Engineer: The target is a thioesterase from Xanthomonadales.

Target sequence: MPETDLPARIETLLHAMPPVAALQPRLAELDDTRCCLQAPLAANINDKGCAFGGSLVSLMTLAGWGLVTAWLERRGIKAEVYVADSLVKYRAPLYDDLDARAVFAEAIDADVVLNELAQGRRVSFQVLADVRRGDGRVATSMDSRYVAVVPDEIGPE

Starting nanobody, numbered sequentially: QVQLVESGGGLVQAGGSLRLSCAASGSGIIFAPAGWYRQAPGKQRELVATINLGGSTDYADSVKGRFTISRDNAKNTVYLQMNSLKPEDTAVYYCRHSYLRGSRRGSYWGQGTQVTVSS

Folding the sequences together gives this model.
């Protein structure tokens, strides 16, 4: 069995980025269809005693990044993954710890993705994320497009 | 680096068959689109057939119904079955692979294998 543990690697990468580490994120769930990140309210509280909107967006963005990155790495690909655009809706204040969940918005054809990346093309992934209240209602939601690319090999081909 | 080894060329009479192989070697590689090209003396290199990772294929009009491209992912090998060969099929045949390797991508051409179809 390889010594690498993809969830552990993703969590290490998150904590290596100083502004991300400040949110105190924890990877709660990671599989082929879902990525869940949690963070304490105490580290992400605003001046009104509820979750800071910037932290909500950051955590949802990182959950989507983790989802796409892990999906590719399970298939042997370490792509550069960037968020391209996001639409955020702040629906209700959150007075609880942050629990961001990200899923793919549509089915992914793995063969298409790999064929495009191998040809040097950019591939887009549409991701839906939300943070929910304790009663299950959505506090904030986000619809994001991520772009993956694999650069050309350095040296002679 | 990725290495490609082409084989299966040779001399054949018109109406005969040949099977070309292109074996790719390299550690940690996902081979994606692959294809066969050919170049006759004094002519430009032309696409013959392509096959994607999932098995979707495309062919030049001049070879449809006579040539079949296939792949064996376990052996990292792409094949071109050439039936009902004509003198016009005489050319050097080149394979091309696109690939993913970890954080990088690339493509390679084979060295070429001669196919000669006599009348």
């Amino acid at each position: 069995m390889p010594e690498t543990d993809l969830p552990a690697r993703i969590e290490t990468l998150l904590h290596a980025m100083p502004p991300v580490a400040a949110l105190q994120p924890r990877l709660a769930e990671l599989d082929d269809t879902r990525c869940c990140l949690q963070a304490p309210l105490a580290a992400n509280i605003n001046d009104k005693g509820c979750a800071f909107g910037g932290s909500l967006v950051s955590l949802m963005t990182l959950a989507g990044w983790g989802l796409v990155t892990a999906w590719l790495e399970r298939r042997g690909i370490k792509a550069e993954v960037y968020v391209a655009d996001s639409l955020v809706k702040y629906r209700a204040p959150l007075y609880d710890d942050l629990d961001a969940r990200a899923v793919f918005a549509e089915a992914i054809d793995a063969d298409v993705v790999l064929n495009e990346l191998a040809q040097g093309r950019r591939v887009s992934f549409q991701v839906l994320a939300d943070v929910r209240r304790g009663d299950g209602r959505v506090a904030t939601s986000m619809d994001s497009r991520y772009v993956a690319v694999v650069p050309d090999e350095i040296g002679p081909e | 680096q990725v290495q490609l080894v082409e084989s299966g060329g040779g001399l054949v009479q018109a109406g005969g068959s040949l099977r070309l192989s292109c074996a790719a070697s390299g550690s940690g590689i996902i081979f994606a689109p692959a294809g066969w090209y050919r170049q006759a003396p004094g002519k430009q290199r032309e696409l013959v057939a392509t096959i994607n990772l999932g098995g979707s294929t495309d062919y030049a009009d001049s070879v449809k119904g006579r040539f079949t491209i296939s792949r064996d992912n376990a052996k990292n090998t792409v094949y071109l079955q050439m039936n009902s060969l004509k003198p016009e099929d005489t050319a050097v045949y080149y394979c091309r692979h696109s690939y993913l390797r970890g954080s990088r991508r690339g493509s390679y051409w084979g060295q070429g294998t001669q196919v000669t179809v006599s009348s």

Analyst: Every structure and binding effect here is computed, not measured.

Engineer: Should I expect L100V/G102K in the nanobody to boost binding?

Analyst: No, expect a steep decline, with no reliable pose. In the template, our best design so far, L100 in CDR3 nestles against target I77, L114, L117, A118 and V150, while G102 hydrogen-bonds to target K78, backbone to backbone. Valine may underfill that hydrophobic patch, though lysine could also be responsible.

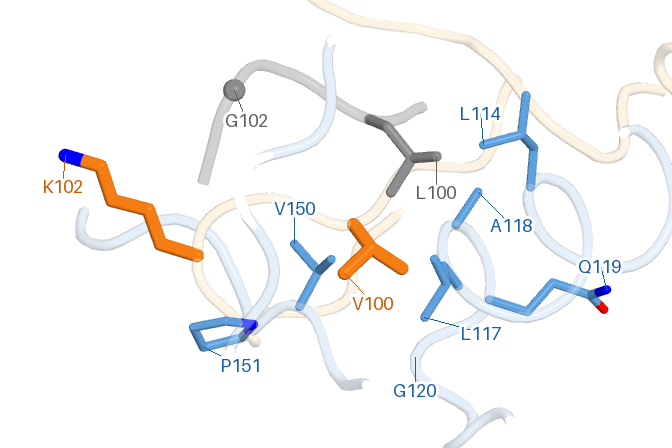
L100V/G102K overlaid on the template's pose near target L114, L117 and V150, with old side chains gray, new ones orange and target residues blue. These views use one predicted model apiece and draw its polar contacts as dashes; the description keeps to bonds found in a majority of the models.

Engineer: Tell me if A32R compromises binding.

Analyst: Yes, severely, according to the prediction. A32 in CDR1 only grazes target L114, N115 and A118. The variant has no dependable pose, perhaps because arginine cannot fit there.

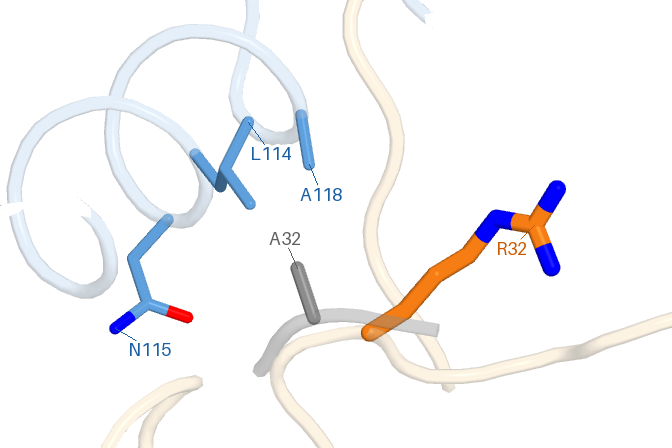
A32R overlaid on the template's pose beside target L114, N115 and A118.

Engineer: Assume L100Y/R101K were introduced. Is binding predicted to drop?

Analyst: Yes, sharply, and placement becomes uncertain. Tyrosine brings bulk and a hydroxyl to leucine's hydrophobic patch. Lysine keeps the charge but may not reproduce R101's salt bridge to target E153. Either could matter.

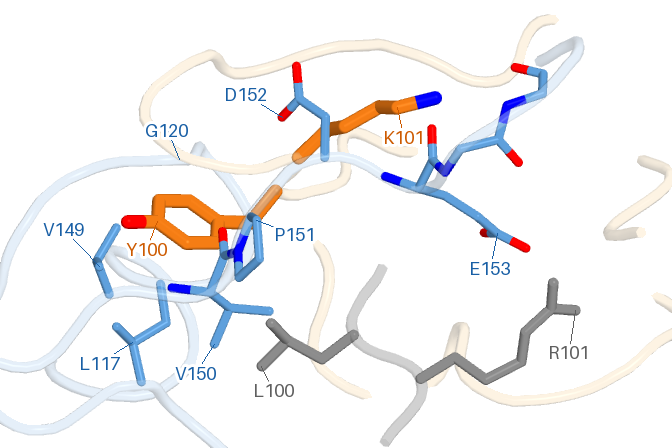
L100Y/R101K overlaid on the template's pose near target L117, V150 and E153.

Engineer: Should I expect Y99D/R105T to boost binding?

Analyst: No, expect a large decline and no trustworthy pose. In CDR3, Y99 hydrogen-bonds to target E153, which aspartate might repel. R105 forms a salt bridge with target D152 and hydrogen-bonds to the backbones of target A118, P151 and E153. Threonine lacks its reach and charge.

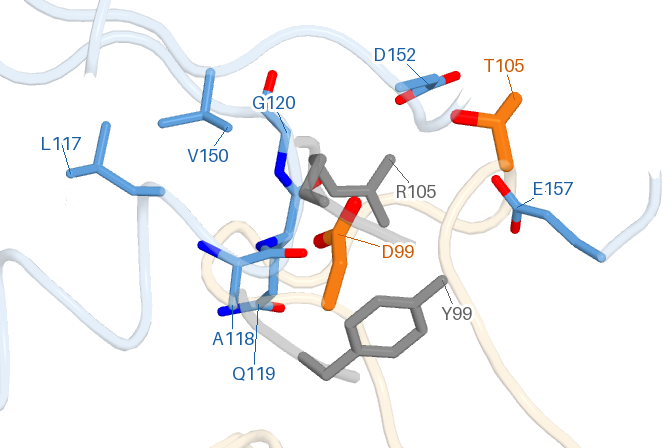
Y99D/R105T overlaid on the template's pose near target A118, D152 and E157.

Engineer: Tell me if S98R compromises binding.

Analyst: Yes, it is predicted to suffer badly, with no clear pose remaining. S98 in CDR3 rests against A118 in a target helix, probably too close to accommodate arginine.

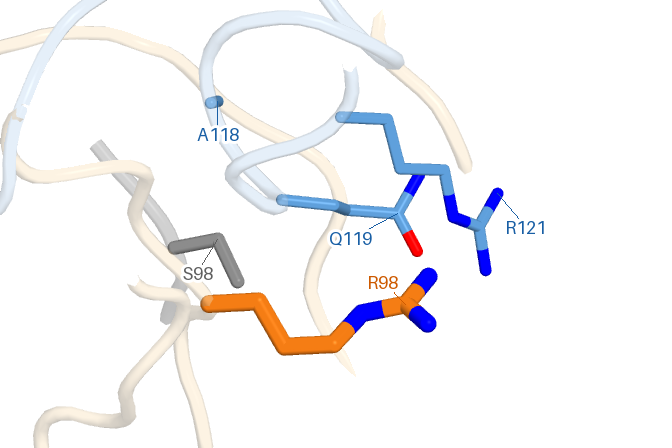
S98R overlaid on the template's pose near target A118, Q119 and R121.

Engineer: Assume I30V were introduced. Is binding predicted to drop?

Analyst: Yes, steeply. I30 in CDR1 leans on target I77, and the variant cannot be placed reliably. Shortening the side chain may weaken that hydrophobic contact, but this hardly explains so large an effect.

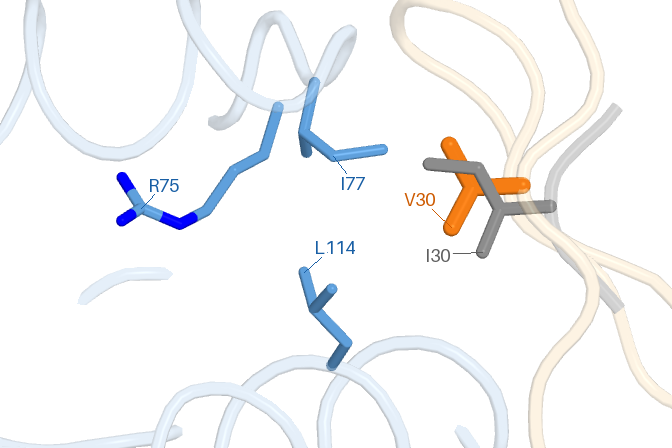
I30V near target R75, I77 and L114.

Engineer: Should I expect S103I to boost binding?

Analyst: No, expect a major decline, without a credible pose. S103 in CDR3 merely brushes target K78, V150 and P151, so the contacts explain little. A branched side chain might disturb the loop.

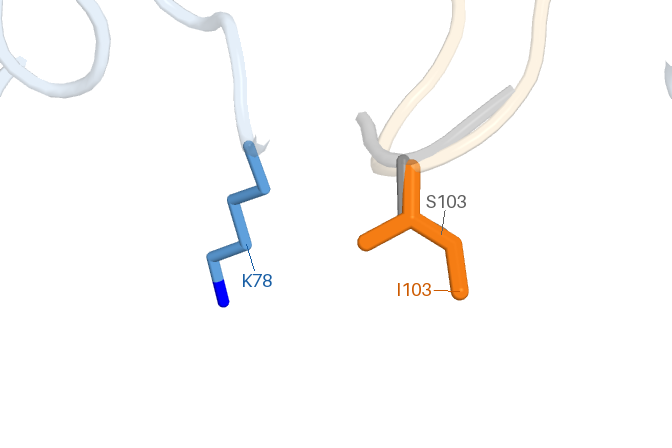
S103I beside target K78.

Engineer: Tell me if L53I/R101Y compromises binding.

Analyst: Yes, the prediction is weaker, though less drastically, and the pose is unresolved. L53 in CDR2 lies against target D111 and L114, with a backbone hydrogen bond to target N115. Isoleucine changes its shape, while tyrosine cannot keep R101's salt bridge. Their effects are inseparable here.

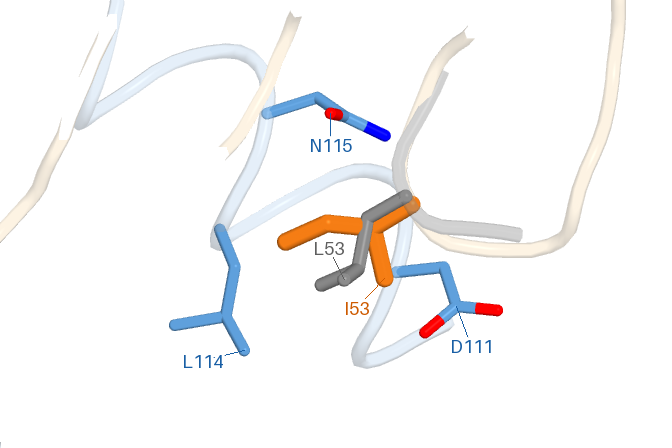
L53I near target D111, L114 and N115.

Engineer: Assume P33F/G102Y were introduced. Is binding predicted to drop?

Analyst: No, it's predicted to rise, and this becomes the template. P33 in CDR1 touched target N115 and Q119. F33 keeps the Q119 contact and adds a backbone hydrogen bond to N115, plausibly because it has the amide hydrogen proline lacks. Y102 retains glycine's backbone bond to target K78, while its side chain settles against target M1, E73, I77 and K78 and hydrogen-bonds to E73. Either replacement, or both, may supply the gain.

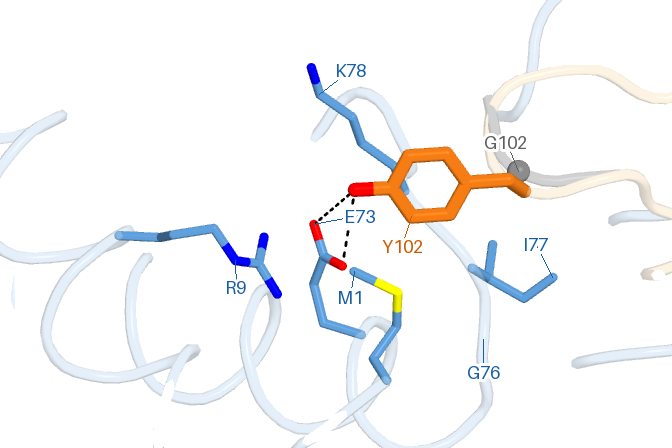
G102Y among target M1, E73, I77 and K78.

Engineer: Should I expect F33Y to boost binding?

Analyst: No, expect about the same. Tyrosine keeps the backbone bond to target N115 and the contact with target Q119. Its hydroxyl seems to add nothing, and the template keeps F33.

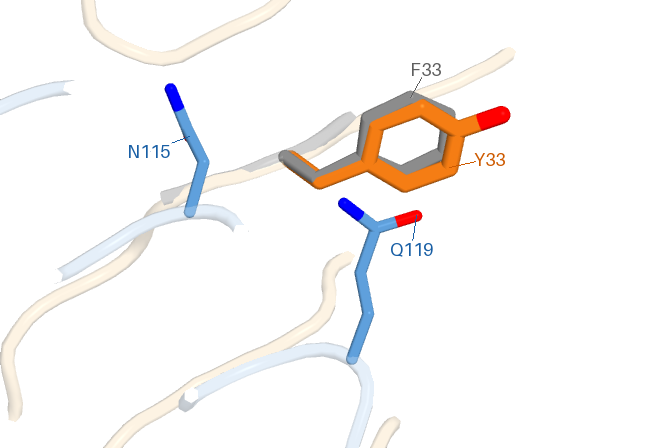
F33Y beside target N115 and Q119.

Engineer: Tell me if F33N/S103D compromises binding.

Analyst: Yes, heavily, in a prediction that yields no firm pose. Asparagine removes the ring lying on target Q119. S103 now touches target K78, so aspartate might seem complementary, but it also approaches an acidic target loop. Neither replacement can be singled out.

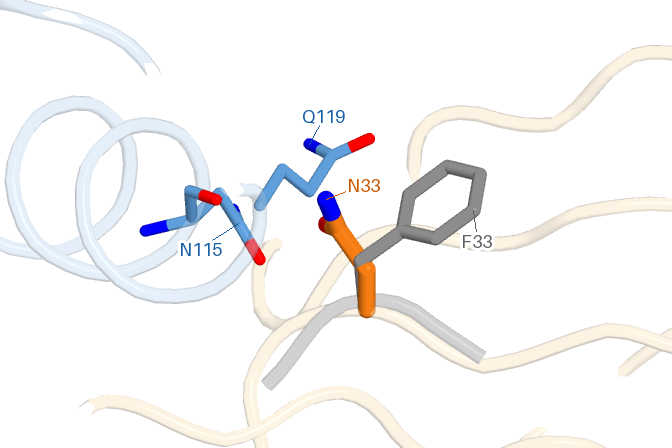
F33N overlaid on the template's pose beside target N115 and Q119.

Engineer: Assume L100R/Y102H were introduced. Is binding predicted to drop?

Analyst: Yes, greatly, with placement left unsettled. Arginine would put a charge into the hydrophobic patch around L100, and histidine may fall short of target E73, which Y102 reaches.

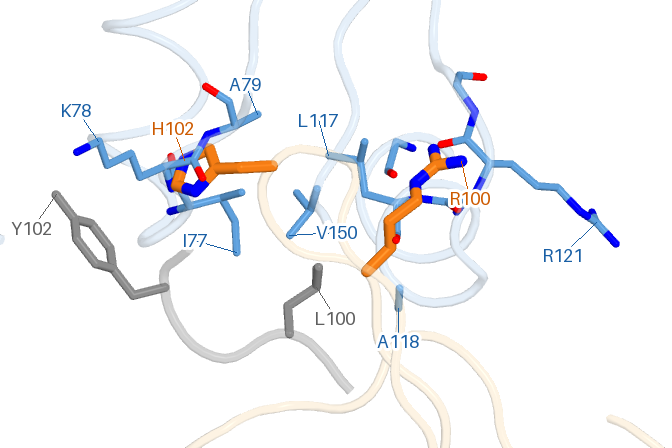
L100R/Y102H overlaid on the template's pose near target I77, K78, L117 and V150.

Engineer: Should I expect F33Q/Y102T to boost binding?

Analyst: No, expect a sharp decline and no convincing pose. Both aromatic rings go, one from target Q119 and one from around target I77. Lost packing may contribute, but cannot explain everything, since the starting design had a pose without either ring.

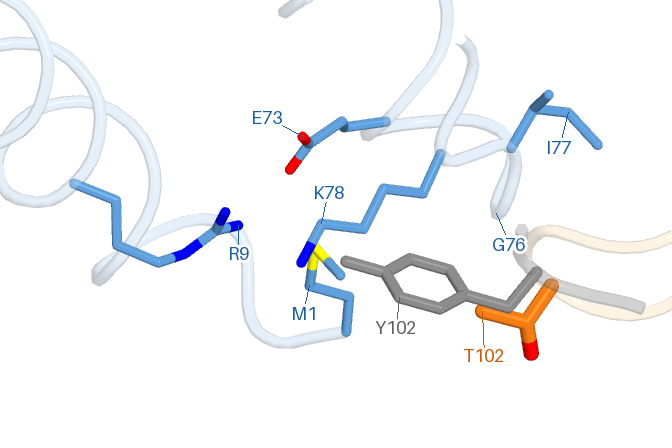
Y102T near target M1, E73, I77 and K78.

Engineer: Tell me if R104H compromises binding.

Analyst: No, predicted binding is essentially intact. R104 in CDR3 lies along target P151 and E153, and histidine keeps both while also touching target D152. Arginine's charge appears dispensable here, but the template stays unchanged.

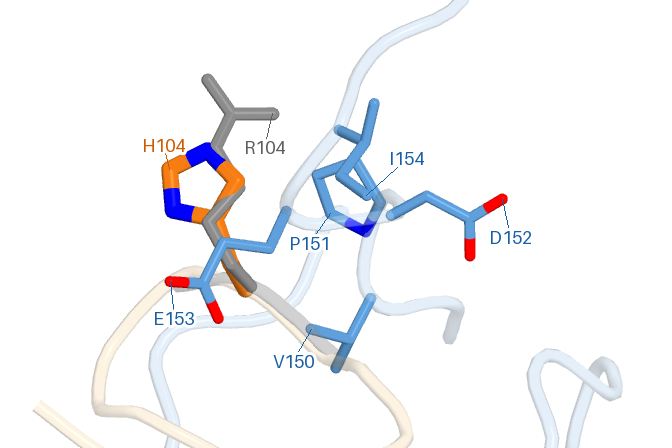
R104H along target P151, D152 and E153.

Engineer: Assume N52S were introduced. Is binding predicted to drop?

Analyst: No, it's predicted to rise, and S52 joins the template. N52 in CDR2 pressed against target N115. Serine scarcely reaches it, but the binder's F33 and L53 now both pack against that residue. The smaller side chain probably lets its neighbors settle closer.

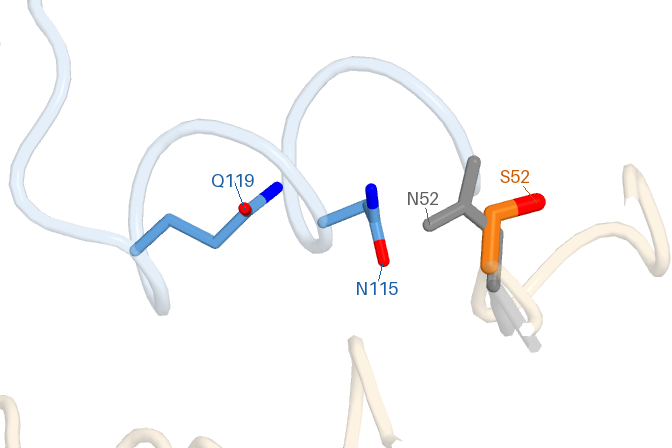
N52S near target N115 and Q119.

Engineer: Should I expect I30T/Y102M to boost binding?

Analyst: No, expect a large decline, with no secure pose. Both positions touch target I77. Threonine is smaller and more polar than isoleucine, and methionine cannot supply tyrosine's hydrogen bond to target E73. Either loss could contribute.

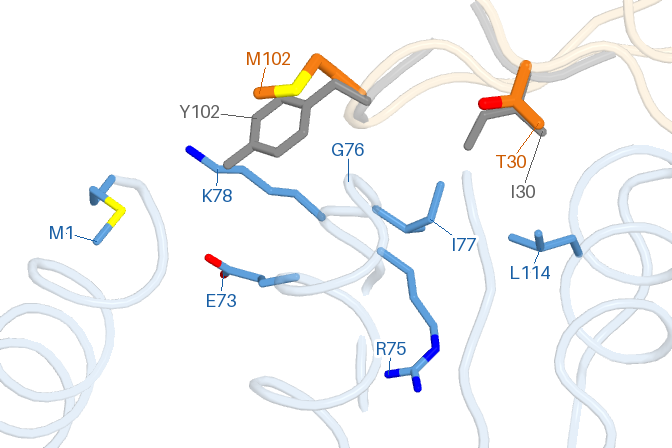
I30T/Y102M near target M1, E73, I77 and K78.

Engineer: Tell me if S98T/L100F compromises binding.

Analyst: Yes, modelled binding is far weaker, although a pose survives. T98 still meets target A118, but F100 loses leucine's contact with target L114, and L53 loses its packing on target D111, L114 and N115. The binder's I30 gains contact with target G76, and its S52 and G54 hydrogen-bond to target D111. The added bulk seems to shift the binder, and the new bonds apparently do not compensate.

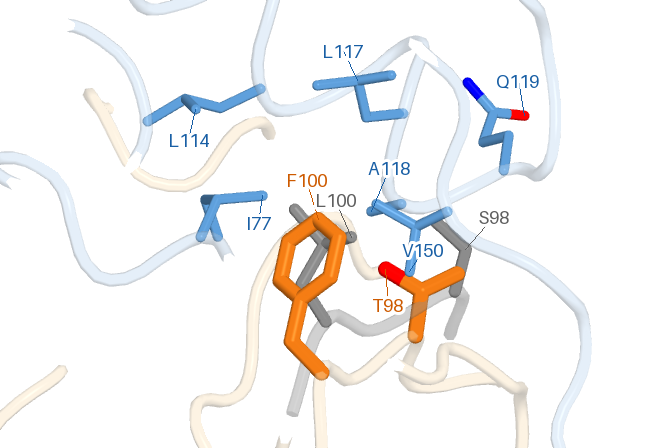
S98T/L100F near target I77, L114, L117, A118 and V150.

Engineer: Which design is best overall?

Analyst: The one carrying P33F/N52S/G102Y. It is predicted to bind far better than the start, with a confidently modelled interface.

Final sequence: QVQLVESGGGLVQAGGSLRLSCAASGSGIIFAFAGWYRQAPGKQRELVATISLGGSTDYADSVKGRFTISRDNAKNTVYLQMNSLKPEDTAVYYCRHSYLRYSRRGSYWGQGTQVTVSS

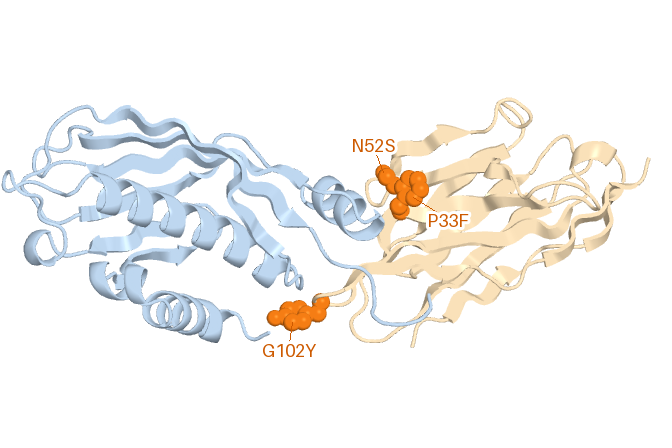
The final complex, with the target pale blue, the binder pale orange and side chains that differ from the start as orange spheres.

Engineer: What does this target want from a binder?

Analyst: The predictions favor leucine at 100 in the target's hydrophobic patch, with I30 against target I77. They favor phenylalanine or tyrosine at 33, a small serine at 52, and L53 around target N115, plus Y102 reaching target E73. R101 and R105 pair with the acidic target residues E153 and D152, while position 104 also tolerates histidine.

They disfavor arginine at 32 or 98, valine at 30 and isoleucine at 103. Every variant replacing L100, R101, R105 or Y102 also fares worse, but each carries a second replacement, so the case for those individual residues is less certain.